Biochemist: A phenylalanine sits in a loop at the edge of this site, on a UspA-family nucleotide-binding universal stress protein from Halobacteria.

The target sequence is: MVVVAAVDRSDRAGRVITEAVALGGAFGEPVHVLHSMKRSTFVDLGVRTAEDGDPVTLDDVRAYGRKVAKDAMEAAGIDADDADGEGDDLPPIERVGLVGDPEEEIVKYAEREDARYIIVLGRKQSPTAKAIFGSVAQSVLLNAPCSVVAPPRALPE

The starting minibinder, of 79 residues, is: GRRVLLFRYPRAPETGAEYIVKFPIPLVPGSPDDTISPEDLRALLREVRAAIRFVASRWAAAGLDPGNTEIRYEVRRVN

Predicted structure:
């Protein structure tokens, strides 16, 4: 089984990785860090790069997603090239680039890989408001075939 | 539709920050009543307890007393 963590290019991505690694370590599970490019974004890039004579491929997008995951790991203080045990006793971490709407692709990936947990962060919370879920987090919480952990965006220090 | 167990784990007293953990409830297929087998119930409760310990460890790592031990939960129906 695995822990699935979904990241984007936001400044929250490092926090997602930190929580996912803690969860994977606690449960003895590897971590799969996902990035999924929206289908509409892929189509638009395909059109624009075709006009330049070098259309973007699915493999290019998958590689880009693995780079987004790498950047998120580095934001969490983890060297992605040495993620399988650089003396810090980290769980194994795999980076995955996908194409499709994140709400759908995260859930499909978790089902395909028999995930034990998905990690998603909620949206920014105001000090006076209840915790609210972002659209991706809400969809994952309700539709995932497995358990989901939604950490707070920031822990108080 | 299927049902899920949604936990709102203890919040930090000063900020209201909380962990939310969702567990699918493995209902007996085809049952006219929402039935869970005793074996699946025990497995679900083990998972819930393990997640409680995990969240407690995350508060401790942040230097926080988990404080309020009251865990709020609800059962939700999903489509």

How do they meet?

Structural biologist: All structures and outcomes here are computed predictions, not measurements. The binder's second strand pairs with a target strand, with Ile20 and Lys22 making backbone hydrogen bonds to target Ala150 and Val148. Ile20 also touches that phenylalanine, Phe133. The binder's first helix lies against a target helix bearing Glu19, Ala22, Leu23 and Phe27.

Biochemist: Is the binder mutation A50F likely to gain or lose affinity?

Structural biologist: Likely to gain. In the binder's helix, Ala50 touches only target Phe27, whereas the phenylalanine also reaches Leu23, plausibly burying more nonpolar surface. Binder Glu47 loses its salt bridge to target Arg116, but this variant becomes the running best.

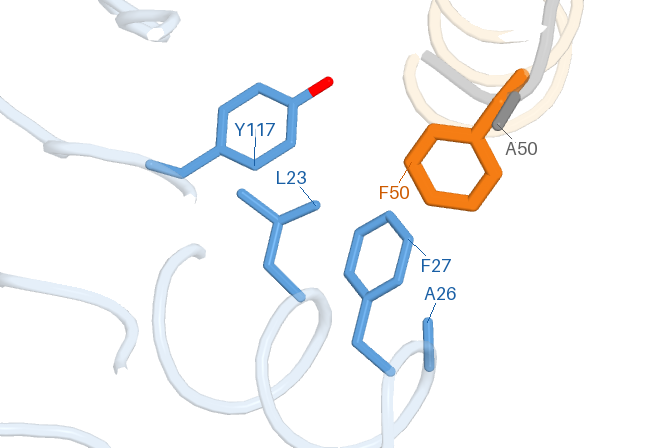
A50F near target Leu23 and Phe27, with the old side chain gray, the new one orange and target residues blue. Dashes in these pictures mark polar contacts in a single prediction; the text goes by what most predictions agree on, which may be fewer bonds.

Biochemist: Is R2L with A17M, E18F and I20W a gain or a loss for binding?

Structural biologist: A large predicted loss. On the second strand, Phe18 gives up Glu18's salt bridge to target Arg123, and Trp20 exchanges target Leu141 for Arg123. Loop residue Leu2 loses a hydrogen bond to target Leu142's backbone. Met17's wider packing apparently cannot compensate, though no single mutation can be blamed.

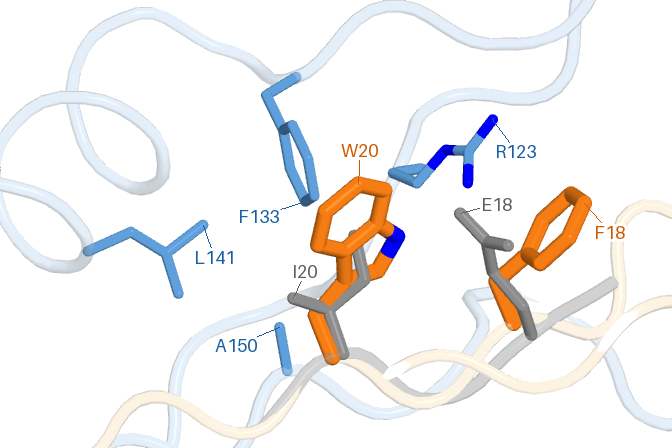
I20W and E18F beside target Arg123, Phe133 and Leu141.

Biochemist: Is the E47V variant predicted to bind more strongly?

Structural biologist: No, it is predicted to bind far more weakly. Helix residue Glu47 rests against target Tyr117 and hydrogen-bonds to it, a bond valine's side chain cannot make. That explanation is an inference, because the variant cannot be placed reliably on the target.

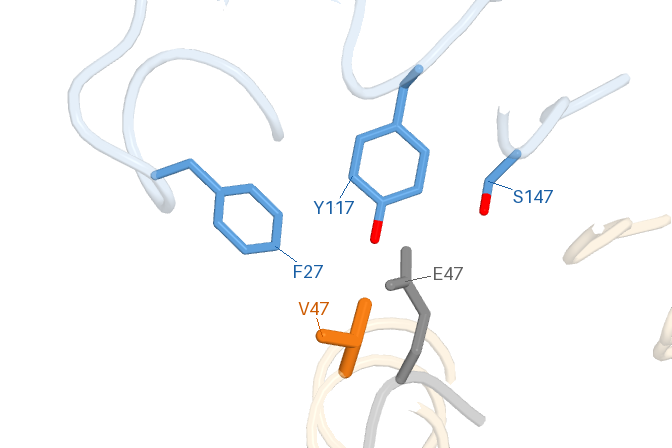
E47V with target Phe27, Tyr117 and Ser147.

Biochemist: Should F23Y with F54M raise or lower affinity?

Structural biologist: The expected affinity drops steeply, and no dependable binding arrangement emerges. In the running best, strand residue Phe23 only grazes target Tyr117 and Ser147, while helix residue Phe54 covers target Ala22 and Leu23. Losing that ring may matter, but the mutations are not separated.

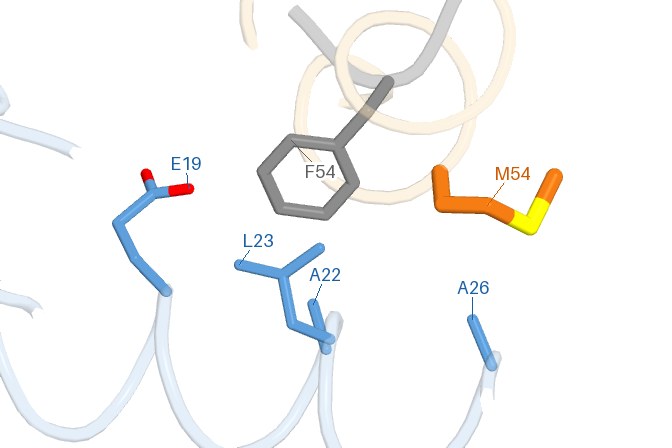
F54M facing target Glu19, Ala22 and Leu23.

Biochemist: In your view, is I20V with R49A a gain or a loss?

Structural biologist: A predicted gain, so both join A50F in the running best. Val20 keeps the strand pairing and the contact with target Phe133, but no longer reaches Leu141. Helix position 49 has no persistent target contact before or after. The contacts do not explain the improvement.

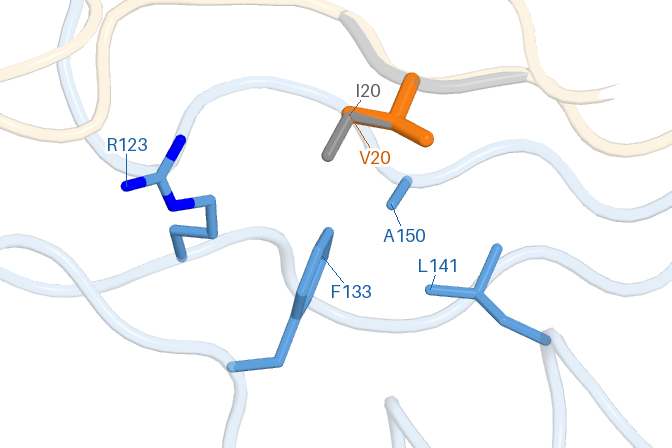
I20V among target Phe133, Leu141 and Ala150.

Biochemist: Does F50A with W59Y strengthen predicted binding?

Structural biologist: No, predicted binding weakens. Returning to Ala50 keeps target Phe27 but gives up Leu23 and Ala26. Farther along the binder's helix, Tyr59 touches target Leu155 where tryptophan touches Pro152. Reduced packing between the helices is a possible cause, and neither mutation is kept.

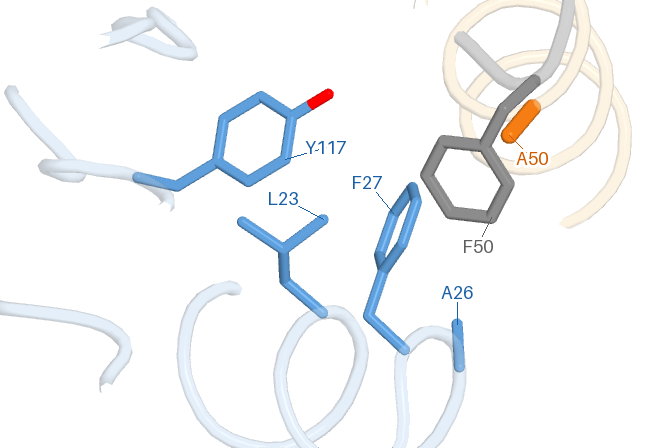
F50A opposite target Leu23, Ala26 and Phe27.

Biochemist: Is affinity likely to rise or fall with P10F, F23H, F50A and R76L?

Structural biologist: Likely to rise, making this the running best. His23 hydrogen-bonds to target Ser147, which phenylalanine only brushes. Binder Arg3 takes over from Arg2 in bonding to target Leu142 and Asn143, and binder Leu5 now meets Leu142. On the first and third strands, Phe10 and Leu76 contribute little or no contact. Ala50 again retains only target Phe27, so the other changes may offset its reduced packing.

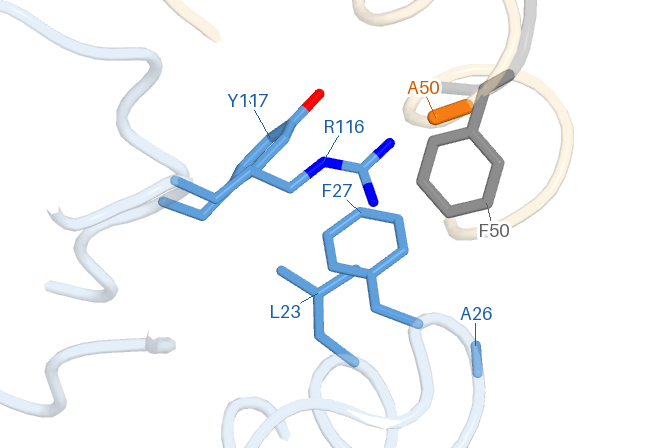
F50A with target Leu23, Phe27, Arg116 and Tyr117.

Biochemist: Would you call V20L with R58L a gain or a loss?

Structural biologist: A large loss in modelled binding. Helix residue Arg58 forms a salt bridge with target Glu19, whereas leucine merely lies against that acidic side chain. Leu20 adds contact with target Leu141, yet the missing charge pair may outweigh it.

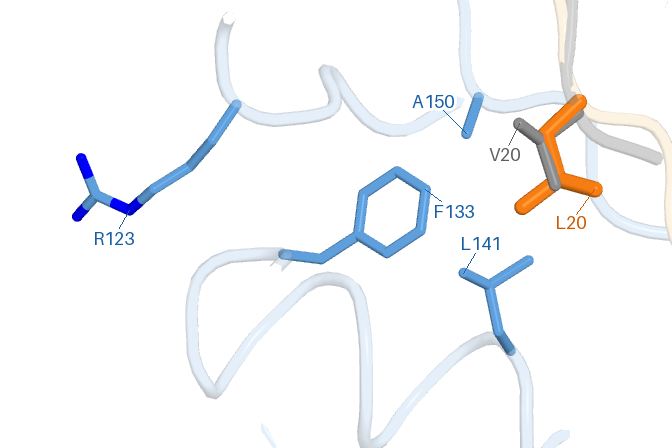
V20L near target Phe133, Leu141 and Ala150.

Biochemist: Is the variant with V20I, K22R, A62G and L76R expected to bind more tightly?

Structural biologist: No, it is expected to bind more weakly. Binder Lys22 hydrogen-bonds to the backbone of target Leu141, Ala144 and Cys146; arginine keeps these and adds Val140. Ile20 adds target Arg123, while Gly62 and Arg76 offer little contact. Binder Trp59 leaves target Leu155, and glycine may loosen the helix, but the cause is unclear.

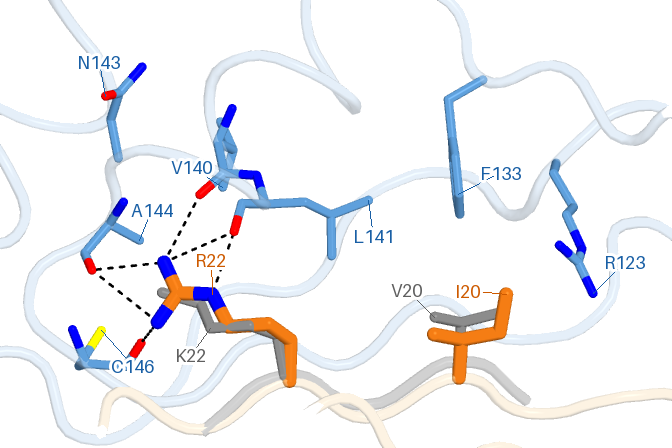
K22R and V20I with target Phe133, Val140, Leu141, Ala144 and Cys146.

Biochemist: Is W59Y alone likely to gain or lose affinity?

Structural biologist: Likely neither; predicted affinity holds, and Trp59 stays. Either aromatic ring rests on target Leu155. This hints that F50A drives the earlier loss when paired with W59Y, although the surrounding sequence differs.

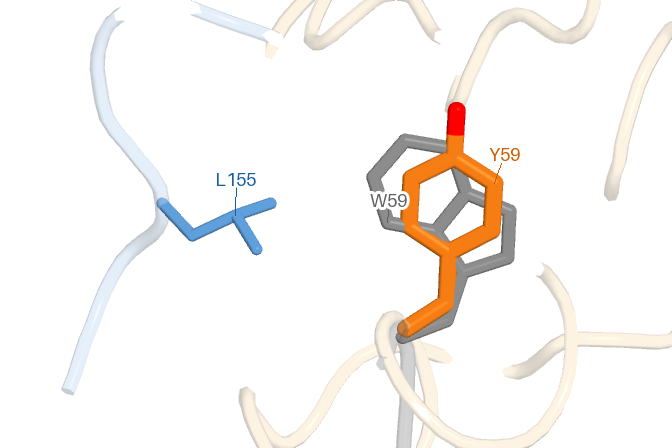
W59Y beside target Leu155.

Biochemist: Does V20T count as a gain or a loss?

Structural biologist: A predicted loss. Threonine resembles valine in shape and keeps both the backbone bond to target Ala150 and the contact with Phe133. The contacts show no difference, but a hydroxyl probably suits that nonpolar neighbour less well than a methyl does.

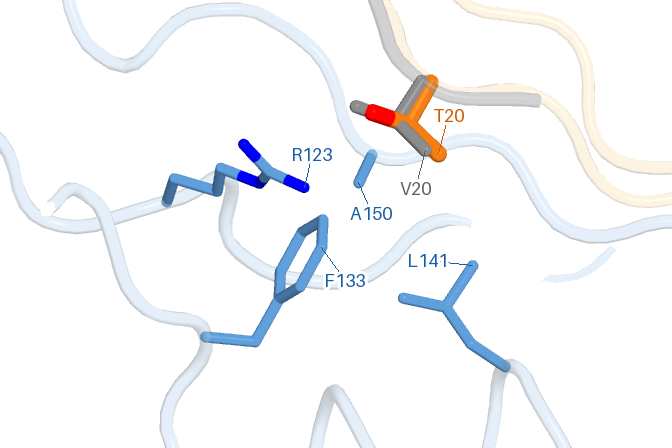
V20T next to target Phe133 and Ala150.

Biochemist: Do A17W and V21Y together make binding stronger?

Structural biologist: No, it is computed to be weaker. On the pairing strand, Trp17 extends beyond target Pro152 to Ala154, Leu155 and Pro156, while Tyr21 keeps valine's contact with target Val149. However, binder Tyr19 leaves Val149, and binder Glu47 loses some contact with target Arg116 and Tyr117. The added bulk may disturb the neighbouring fit.

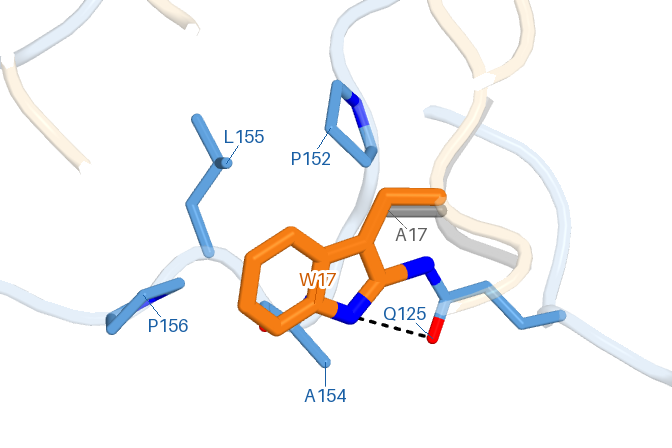
A17W alongside target Pro152, Ala154, Leu155 and Pro156.

Biochemist: Which way should affinity move with F7M, A50V, F54S and L76F?

Structural biologist: Sharply down, by prediction. Ser54 hydrogen-bonds to target Glu19 but gives up phenylalanine's packing across Glu19, Ala22 and Leu23, and binder Arg58 loses its salt bridge. Met7 and Val50 still touch target Leu141 and Phe27 respectively, and Phe76 makes no lasting contact. That makes F54S the main suspect.

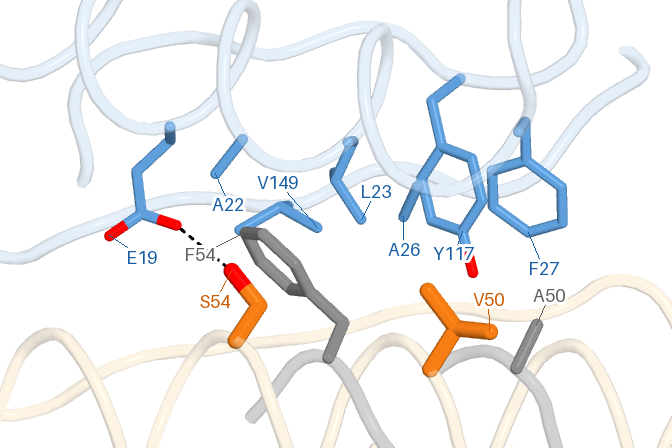
F54S and A50V facing target Glu19, Ala22, Leu23 and Phe27.

Biochemist: Is L5V with E18D a gain or a loss?

Structural biologist: Seemingly neither; the prediction is a wash, and the running best stands. Asp18 preserves the salt bridge to target Arg123, suggesting that a shorter acid suffices. On the first strand, Val5 largely withdraws from target Leu142, while binder Phe7 picks up that contact.

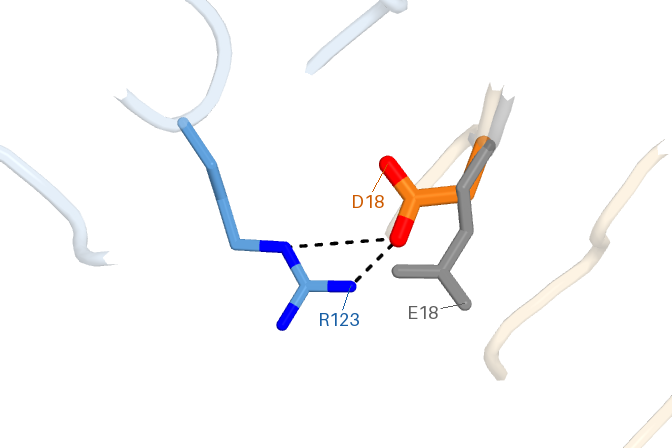
E18D beside target Arg123.

Biochemist: Is the Y9F variant predicted to bind more strongly?

Structural biologist: No, predicted binding is comparable, so Tyr9 remains. Either ring on the first strand only skims target Arg123, and the hydroxyl seems to contribute little.

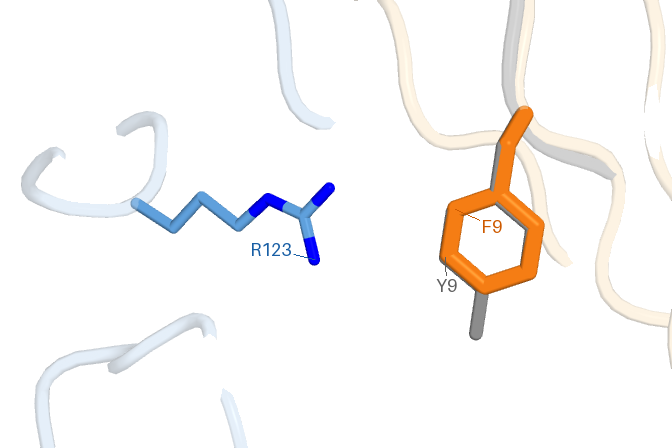
Y9F near target Arg123.

Biochemist: Is A17F with E47V likely to gain or lose affinity?

Structural biologist: Likely to lose a great deal. Phe17 reaches beyond target Pro152 to Gln125, Ala154, Leu155 and Pro156. Val47 still touches target Tyr117, but loses glutamate's hydrogen bonding there and its salt bridge to Arg116. Since E47V alone also fares badly, it is the probable cause.

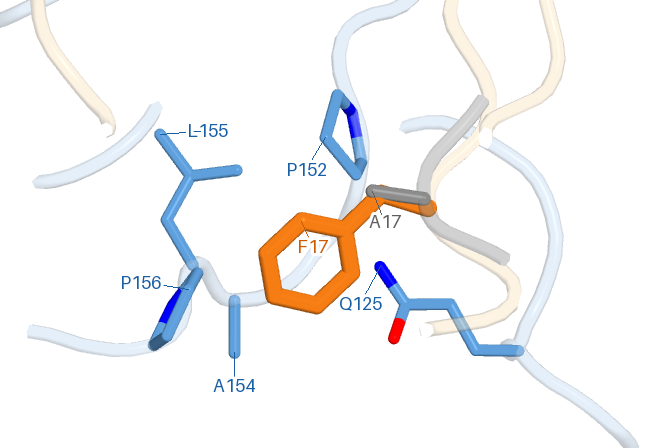
A17F among target Gln125, Pro152, Leu155 and Pro156.

Biochemist: How do you read T15F with F54V, as a gain or a loss?

Structural biologist: A large predicted loss, with the binder's placement left uncertain. In the running best, loop residue Thr15 hardly reaches target Pro156, while Phe54 spans target Glu19, Ala22 and Leu23. Valine is smaller and less suited to a helix, which could explain this, though T15F may contribute.

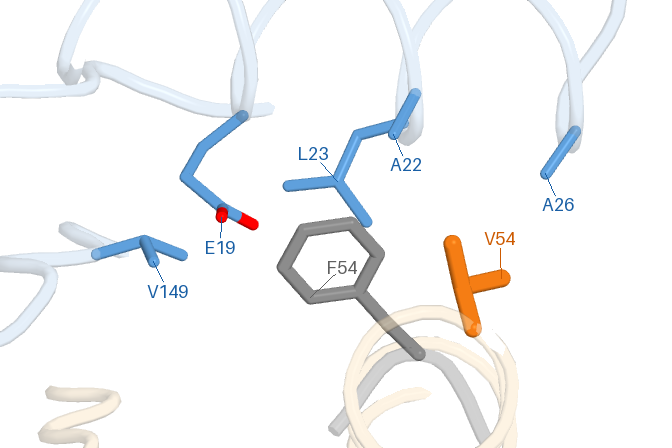
F54V opposite target Glu19, Ala22 and Leu23.

Biochemist: Which design is best overall?

Structural biologist: The one carrying P10F, I20V, F23H, R49A and R76L, with position 50 back at alanine. It is predicted to bind far better than the start, and its interface is modelled with confidence.

Its sequence is: GRRVLLFRYFRAPETGAEYVVKHPIPLVPGSPDDTISPEDLRALLREVAAAIRFVASRWAAAGLDPGNTEIRYEVLRVN

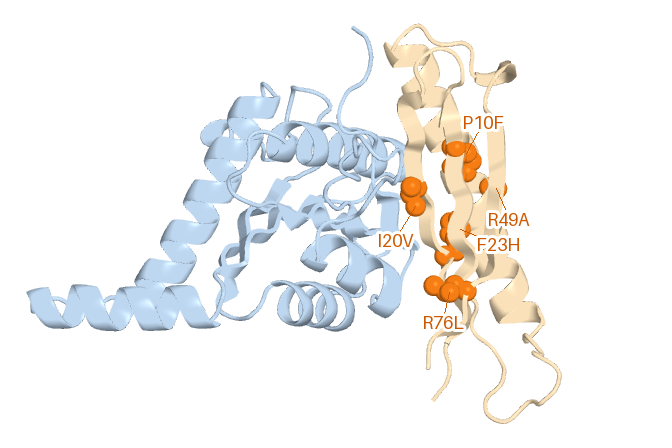
The whole final complex, with the target pale blue, the binder pale orange and side chains that differ from the start as orange spheres.

Biochemist: What does this target want from a binder?

Structural biologist: The predictions favor a strand paired with target Val148 and Ala150. Along it, they favor a compact nonpolar Val20 against target Phe133, an acid at position 18 for target Arg123, and Lys22 bonding to the target's backbone. His23 offers a hydrogen bond to target Ser147, though its benefit is never isolated.

On the binder's helix, they favor Glu47 for target Arg116 and Tyr117, aromatic Phe54 over target Ala22 and Leu23, and positively charged Arg58 for target Glu19. Phenylalanine at binder position 50 helps the starting design but is not essential, and position 59 accepts tryptophan or tyrosine.

They disfavor threonine at position 20 and valine at 47. Every variant replacing Phe54 or Arg58 also fares much worse, always alongside other mutations. Bulky residues at position 17 add contacts without rescuing any variant that carries them, so the predictions favor preserving the charge pairs and helix packing over simply touching more of the target.